# Antibody mutations at the surface of a Rhizobium BON domain-containing protein

Target sequence: MSFEPESLSYDQLASVQAAVSAEPDLESSSISVSMIGRSLLLEGYVAGYGDREKATAIAALIAGPENVHDRMQDREEING

Starting Fv, heavy and light variable domains: VH: QVQLQESGPGLVKPSETLSLTCAVSGHSIGGGYLWGWIRQPPGRGLEWIGSIFNSRVTRTNPSLKSRATISVDTSKNQFSLKLNSVTAADTAVYYCARTEIFHRSIDYWGQGTLVTVSS VL: DIQLTQSPSFLSASVGDRVTIICRASQGISNYLAWYQQKPGKAPKLLIYAVSKLQSGVPSRFSGSGSGTEFTLTISSLQPEDFATYYCQQAYSAPGTFGQGTKVEIK

Structure prediction before any mutation:
């Protein structure tokens, strides 16, 4: 009862961050996951082919596709 | 080639726990996929039991009322199903399965194992 | 839960016929719709994913279409090896659910 709404949202965020960090062949050190209301926000940089799609698929798997907002930038667009 | 193979007792008594293991070859169970269980009562349709992602995020069908537990043994490259308090209604062919995350389709199935619940 | 209803439940057709199977969802499922073929005594096999994408190794006579709540599997020219039961599945939200199946019999 009292632990469900808040702990579910927090557990989802932690689960998405853990899953993104654990995914093979995904450079996740430049990707951050945060919450805006009941939605997840992905920010930061993606470099590898397919990394944006993989990160968003993981987030959508856990939080639902309608609850994921992608604001990641391509690393090649940012002089690094 | 990815292959999935179910193993476990084919006969289980009512009220006991159904326990199955899926051995995975040709692919590591690690990240990237959901590993799950589907069942099919004889002559009937398919029912999703549940899946696990990254050895951590588990979802199970609410119709099973928390009787189902899915776990992973990464050192053996296996995952398992336990279904508590079985009845005759749990008699089915049980399939283990791999689901890819992009379109959430089941791209590999085990061959299936019949589990009969009978006294 | 999202219900999937297939029509028809049974279908009898001749080799060479065009076969159409419909799957209707009780709510929108985006493109999280797949089709499976199951032959007697065998596990299901993925045919179509993401509504219309053909799985590797599946003959091109199989195709999928649809959007929203109505989806179609088409076999353009039925072959003897296509005798099977076909299932649609949604994976938009848990629990993932299957249609009740369509058994295709060859005359």
């Amino acid at each position: 009862m009292s632990f469900e709404p808040e702990s579910l949202s927090y557990d989802q965020l932690a689960s998405v961050q853990a899953a993104v960090s654990a995914e093979p062949d995904l450079e996740s050190s430049s990707i951050s996951v945060s919450m805006i209301g009941r939605s997840l926000l992905l920010e930061g940089y993606v470099a590898g082919y397919g990394d944006r799609e993989k990160a968003t698929a993981i987030a959508a798997l856990i939080a639902g596709p309608e609850n994921v907002h992608d604001r990641m930038q391509d690393r090649e667009e940012i002089n690094g | 080639q990815v292959q999935l193979q179910e193993s476990g007792p084919g006969l289980v008594k009512p009220s006991e726990t159904l326990s199955l293991t899926c051995a995975v070859s040709g692919h590591s169970i690690g990240g990237g996929y959901l590993w799950g269980w589907i069942r099919q009562p004889p002559g009937r349709g398919l029912e999703w039991i549940g899946s696990i992602f990254n050895s951590r995020v588990t979802r199970t069908n609410p119709s099973l009322k928390s009787r189902a537990t899915i776990s992973v043994d990464t050192s053996k490259n296996q995952f398992s199903l336990k279904l508590n308090s079985v009845t005759a209604a749990d008699t089915a062919v049980y399939y283990c399965a791999r689901t890819e995350i992009f379109h959430r389709s089941i791209d590999y199935w085990g061959q299936g194992t019949l589990v009969t619940v009978s006294s | 839960d999202i219900q999937l209803t297939q029509s028809p439940s049974f279908l009898s057709a001749s080799v060479g016929d065009r076969v159409t199977i419909i799957c209707r969802a009780s709510q929108g499922i985006s493109n999280y719709l797949a089709w499976y073929q199951q032959k007697p005594g065998k596990a299901p096999k993925l045919l179509i994913y993401a509504v219309s994408k053909l799985q590797s190794g599946v003959p091109s006579r199989f195709s999928g279409s649809g959007s929203g709540t109505e989806f179609t599997l088409t076999i353009s020219s039925l072959q003897p090896e296509d005798f099977a039961t076909y299932y649609c599945q949604q994976a938009y939200s848990a629990p993932g659910t299957f249609g009740q199946g369509t058994k295709v019999e060859i005359k």

The target is a BON domain-containing protein from Rhizobium, possibly one domain of it. The site spans two helical segments, around Ala19 and from Glu53 to Ile62, and the loop residues Glu23, Pro65 and Glu66. Antibody residues are marked heavy or light and numbered sequentially along each chain; all others belong to the target.

At the start, heavy Leu34 and Phe53 meet Leu61, and the latter also covers Ala19 and Ile58. Heavy Ile101 and Phe102 lie over Ala57, while light Tyr92 contacts Pro65 and Glu66. Heavy Gly32, Arg59 and Arg104 supply hydrogen bonds.

All structures are predicted, and every outcome is computed from their interfaces rather than measured. Each trial modifies the working design, the best so far, and is compared with it.

## CDR-H2 and the helical face

Trial 1 introduces heavy R59I, which is predicted to boost binding greatly. The arginine hydrogen-bonds to the backbone of Leu61 and Ile62, whereas isoleucine rests against Leu61. A nonpolar contact probably suits this patch better than a flexible, charged side chain that is costly to remove from water. The variant becomes the working design.

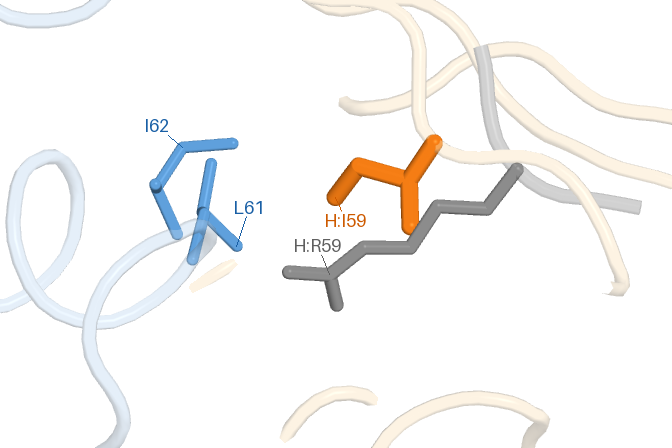
Heavy R59I near Leu61 and Ile62, with the old side chain gray, the new one orange and target residues blue. The close-ups each come from a single predicted structure, whose polar contacts are dashed; a bond that most other predictions lack is treated as absent in the text.

Trial 2 pairs heavy R56E with heavy F102Y and scores below the working design. Arginine lies across Ala18, Ala19 and Ala22, but the shorter glutamate only grazes Ala18 and Ala22. Tyrosine keeps the phenylalanine's contacts with Glu53, Lys54 and Ala57. The pose moves, heavy Ile59 leaves Leu61, and light Ala94 meets Met1. Lost coverage of the alanines is a plausible cause, though neither mutation is isolated. Both are dropped.

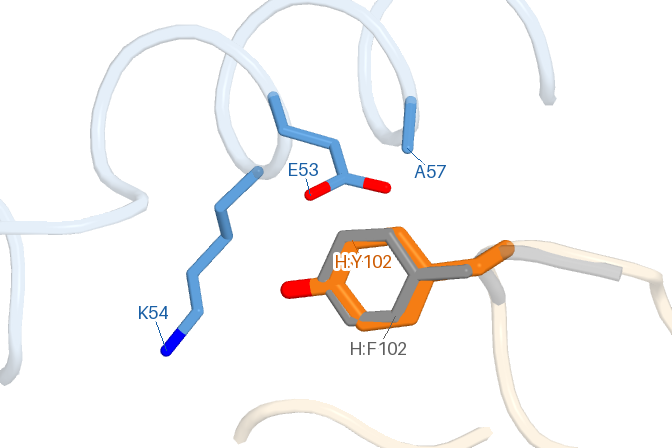
Heavy F102Y beside Glu53, Lys54 and Ala57.

## The Glu23 edge and adjoining helices

In trial 3, heavy G32S is predicted to be deleterious. The glycine only brushes Glu23 in the working design, and serine forms a hydrogen bond to Lys54. These contacts do not explain the decline; the loop may need glycine's backbone freedom. Glycine stays.

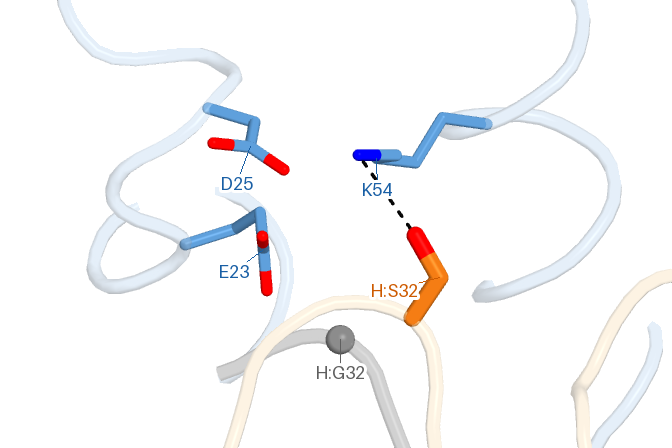
Heavy G32S with Glu23, Asp25 and Lys54.

Trial 4 combines heavy V57I, heavy F102Y and light A94S, and scores above the working design. Valine touches Ser15 and Ile62, and isoleucine, one carbon larger, adds Val16 and Ala19. Heavy position 102 keeps its partners, light position 94 has no steady contact before or after, and heavy Ile101 gains Leu61. Fuller packing between the helices may account for the gain, but credit cannot be assigned to one mutation. All three are carried forward.

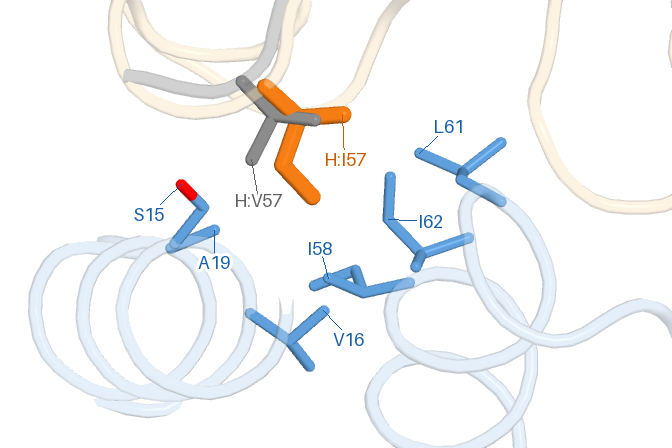
Heavy V57I among Ser15, Val16, Ala19, Ile58, Leu61 and Ile62.

Heavy G32H, in trial 5, is predicted to diminish binding sharply. Glycine now hydrogen-bonds to Glu23 through backbone, and histidine also bonds to that residue. However, heavy Phe53 and Arg56 lose Ala19, and heavy Ile57 loses Val16. The added ring seems to disturb neighboring CDR-H2 packing, and it is not kept.

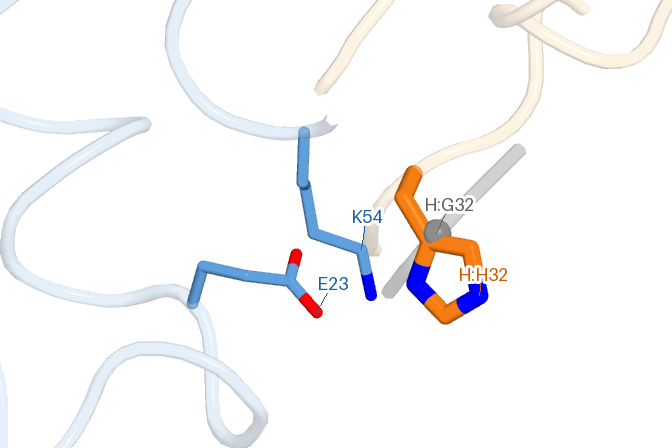
Heavy G32H with Glu23 and Lys54.

## Around Ala57 and Leu61

Trial 6, heavy I59P with heavy R104H, scores far below the working design. Proline trades Leu61 for Phe3, and histidine gives up the arginine's hydrogen bond to the Ala60 backbone to bond and pack with Met1. In the altered pose, heavy Ile57 reaches Leu61, but heavy Ile101 leaves it and heavy Gly32 releases Glu23. Contacts with the target's N-terminus appear to be poor substitutes for those on the helix. Neither mutation is retained.

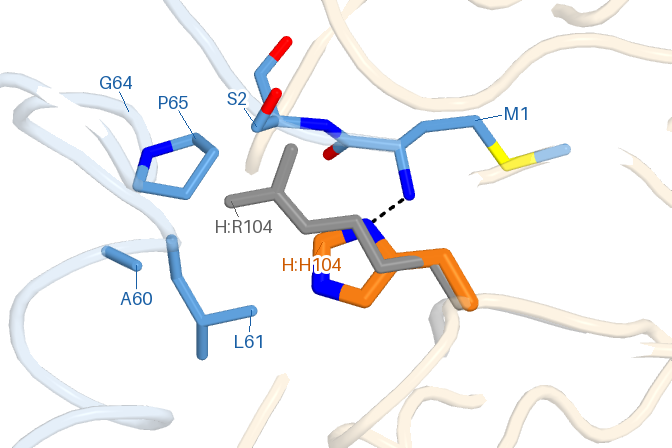
Heavy R104H with Met1, Ser2, Ala60, Leu61, Gly64 and Pro65.

Trial 7 makes heavy I101V, which is predicted to be strongly deleterious. Isoleucine bridges Ala57 and Leu61, while the valine variant yields no reliable model of the complex. The missing carbon may be needed to fill the space above the small alanine, although no new contacts are available to confirm this. Isoleucine remains.

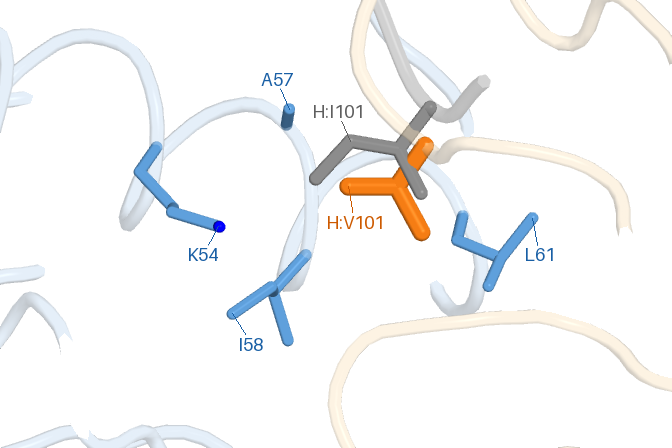
Heavy I101V with Lys54, Ala57, Ile58 and Leu61.

## From Ala19 to Glu23

In trial 8, heavy N54Q and light A91G together are predicted to be beneficial. Asparagine sits at the margin of Ala19, Ala22 and Glu23. Glutamine, one methylene longer, lies against Ala19 and hydrogen-bonds to both its backbone and Glu23. Light position 91 makes no persistent contact in either form. Elsewhere, heavy Ile57 loses Ala19, heavy Ile101 loses Leu61, and light Tyr92 loses its bond to Glu66. The amide's longer reach is a likely advantage, though an indirect effect of the glycine is possible. Both mutations enter the working design.

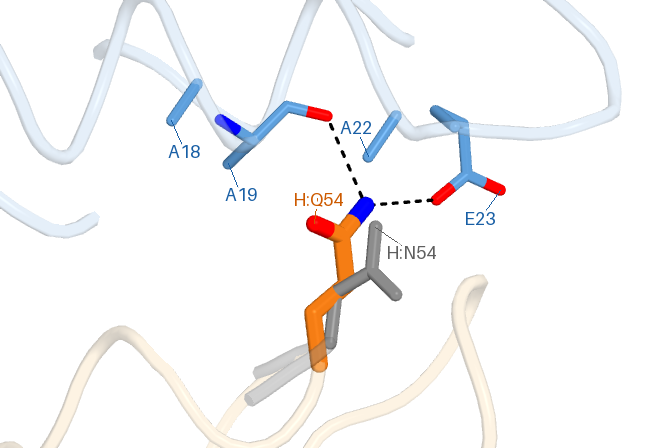
Heavy N54Q beside Ala18, Ala19, Ala22 and Glu23.

Trial 9 tests heavy G32N and scores well below the working design. Glycine's backbone bond to Glu23 gives way to asparagine contact with Lys54, and heavy Gln54 loses its bond to the Ala19 backbone. As with serine and histidine, the result suggests that this position accommodates a side chain poorly. The mutation is discarded.

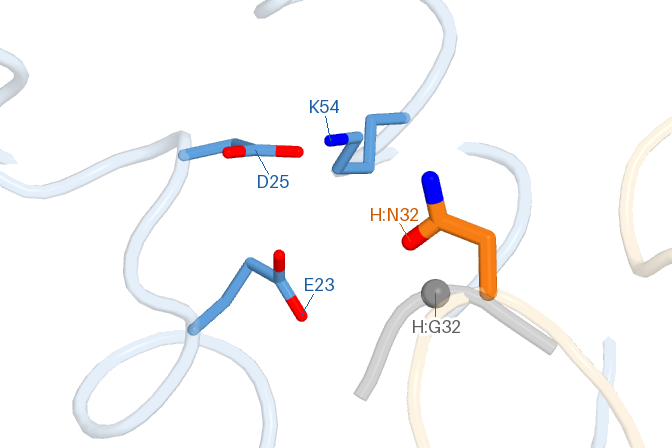
Heavy G32N with Glu23, Asp25 and Lys54.

## Across the helices to Pro65

Trial 10 brings together heavy I57V, heavy Y102W and light Y92F, and is predicted to diminish binding greatly. In the working design, these positions respectively contact Ser15 and Ile62, the Glu53–Lys54–Ala57 patch, and Pro65. The variant shortens one side chain, enlarges a ring and removes a hydroxyl, but cannot be placed confidently on the target. The cause is unresolved, and none is kept.

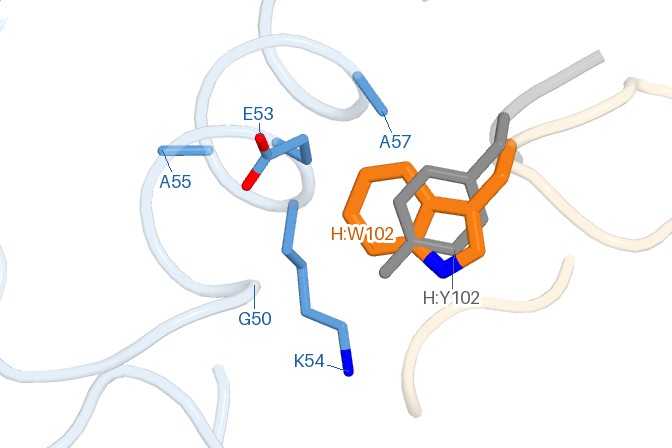
Heavy Y102W, laid onto the earlier design's pose, with Gly50, Glu53, Lys54, Ala55 and Ala57.

Heavy Q54L, Y102W and R104Y make up trial 11, which scores far below the working design. Leucine touches Glu23 and Ile58 but cannot make glutamine's side-chain hydrogen bonds. Tryptophan retains only Glu53, and tyrosine meets Pro65 in place of the arginine's Ala60 and Leu61.

The antibody repositions: heavy Phe53 swaps Ala19 for Ala57, heavy Ile57 gains Ile58, heavy Arg56 exchanges Ala18 for a salt bridge with Glu23, and heavy Gly32 loses its bond. The lost polar anchors probably outweigh the new contacts. The working design stands.

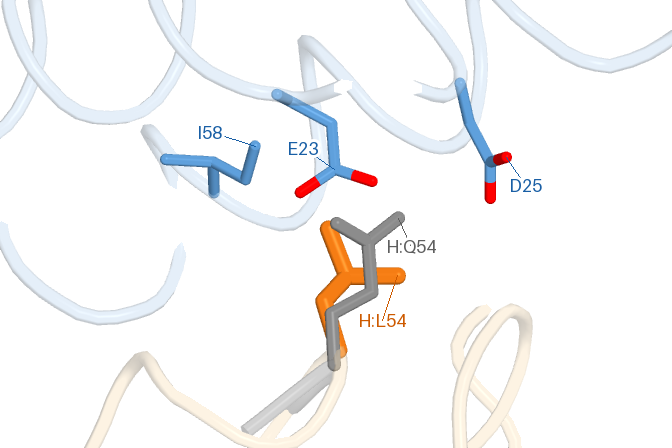
Heavy Q54L, with the old binder laid onto the new pose, near Glu23, Asp25 and Ile58.

## The Ala18–Pro24 segment and its neighbors

Trial 12, heavy G31P, is predicted to be deleterious. Glycine skims Glu23, whereas proline settles against Pro24. Meanwhile heavy Phe53 loses Ala19, and heavy Arg56 loses Ala18 and Ala19. Stiffening CDR-H1 may gain a peripheral contact at the expense of the helix, and glycine is retained.

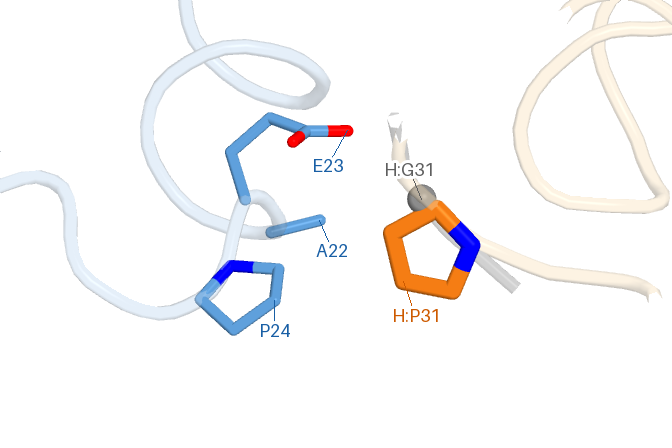
Heavy G31P with Ala22, Glu23 and Pro24.

In trial 13, heavy Q54Y with heavy R104W is predicted to weaken binding severely. Tyrosine still bonds to Glu23 but lacks glutamine's contacts with Ala19. Tryptophan keeps Leu61 without the arginine's bond to Ala60. Heavy Ile101 regains Leu61, but heavy Gly32 loses Glu23 and heavy Arg56 leaves Ala18 and Ala19. Rigid rings seem less able than slender polar side chains to reach the target backbone, although their separate effects are unknown. Both are set aside.

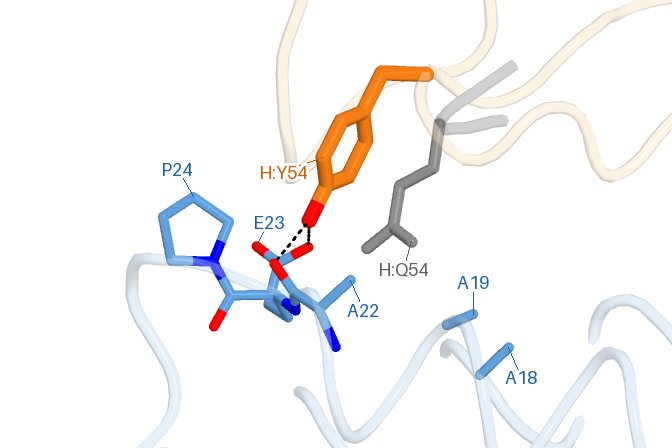
Heavy Q54Y with Ala18, Ala19, Ala22, Glu23 and Pro24.

## The nonpolar patch between the helices

Trial 14 combines heavy I57F and heavy Y102F, and scores below the working design. At heavy position 57, phenylalanine keeps Ser15 but loses Ile62. Removing the hydroxyl at heavy position 102 leaves its partners unchanged, while heavy Arg56 loses Ala18 and Ala19. A flat ring may fit between the helices less well than isoleucine, though the hydroxyl could also matter. Neither is adopted.

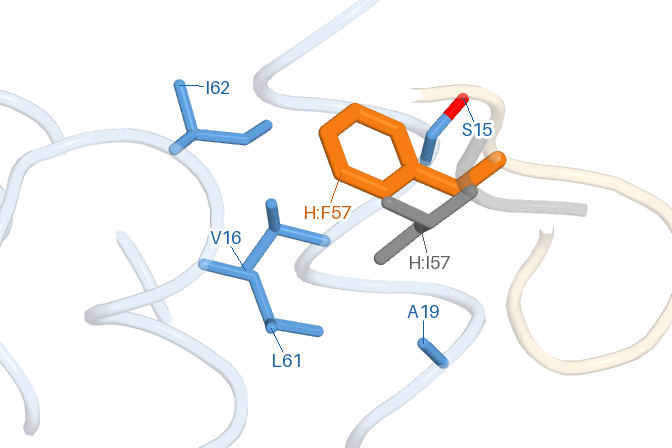
Heavy I57F among Ser15, Val16, Ala19, Leu61 and Ile62.

Heavy F53I, in trial 15, is predicted to be highly deleterious. Phenylalanine spans both helices through Ala19, Ile58 and Leu61, and with isoleucine no dependable pose emerges. Hydrophobicity alone appears insufficient here, perhaps because the ring's breadth is needed. Phenylalanine stays.

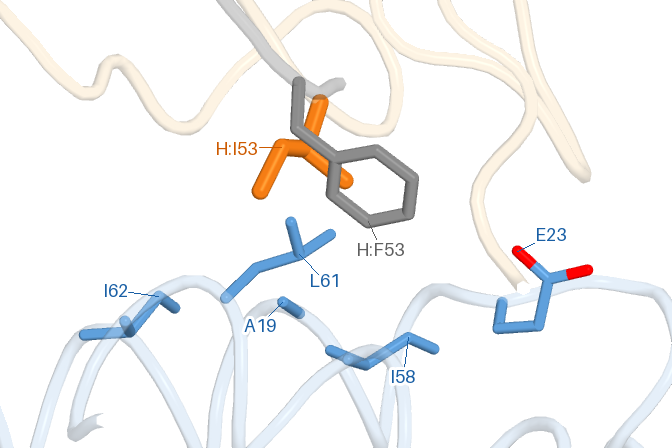
Heavy F53I with Ala19, Glu23, Ile58, Leu61 and Ile62.

Trial 16 joins heavy G32P, heavy F53I and light Y32M, and scores far below the working design. The original residues provide the backbone bond to Glu23, the bridge between helices and a contact with Pro65. The variant's placement is again uncertain. Since heavy F53I alone has a similar effect, little can be concluded about the other two, and all are dropped.

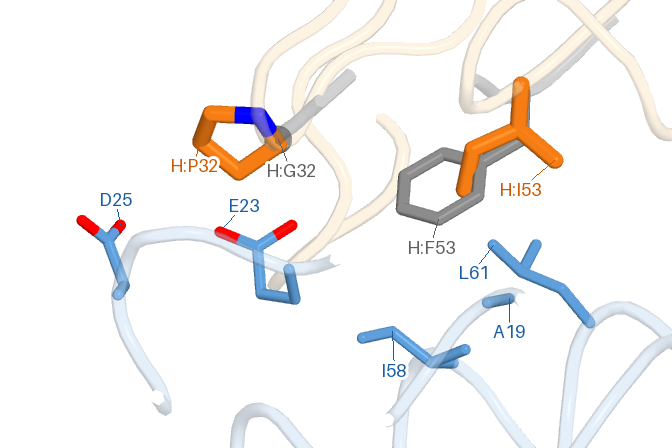
Heavy F53I and G32P with Ala19, Glu23, Asp25, Ile58 and Leu61.

## The interface as a whole

The best design is that of trial 8, carrying heavy N54Q, V57I, R59I and F102Y with light A91G and A94S. It scores far above the starting antibody, and its interface is predicted with confidence.

Final sequence: VH: QVQLQESGPGLVKPSETLSLTCAVSGHSIGGGYLWGWIRQPPGRGLEWIGSIFQSRITITNPSLKSRATISVDTSKNQFSLKLNSVTAADTAVYYCARTEIYHRSIDYWGQGTLVTVSS VL: DIQLTQSPSFLSASVGDRVTIICRASQGISNYLAWYQQKPGKAPKLLIYAVSKLQSGVPSRFSGSGSGTEFTLTISSLQPEDFATYYCQQGYSSPGTFGQGTKVEIK

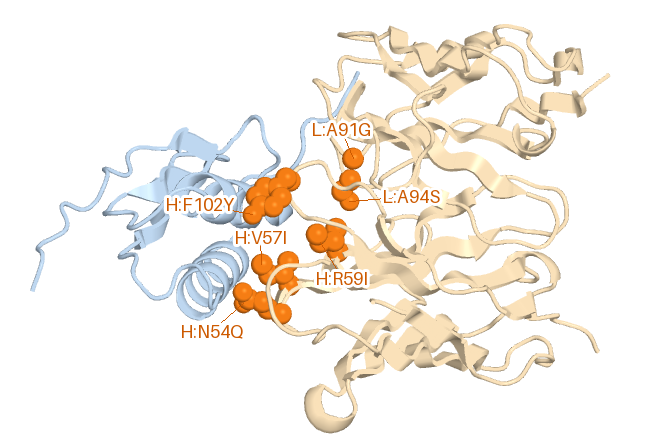
The final complex, with the target pale blue, the binder pale orange and side chains that differ from the start as orange spheres.

The predictions favor close nonpolar packing across the two helices, centered on Leu61. Single mutations support an aromatic ring at heavy position 53 and isoleucine at heavy positions 59 and 101. Heavy Leu34 also covers Leu61, and heavy Ile57, supported only in combinations, reaches Ser15 and Ile62.

Around this core, the favored design has long polar side chains: heavy Gln54 at Ala19 and Glu23, heavy Arg56 over Ala18 and Ala19, and heavy Arg104 at the Ala60 backbone. Heavy Tyr102 covers Glu53, Lys54 and Ala57, and light Tyr32 and Tyr92 meet Pro65.

The predictions argue for keeping glycine at heavy positions 31 and 32, and against shrinking heavy Phe53 or Ile101. Less certainly, they disfavor rings at heavy positions 54, 57 and 104, and tryptophan at heavy position 102. New peripheral contacts are not expected to help when they cost packing on the helices.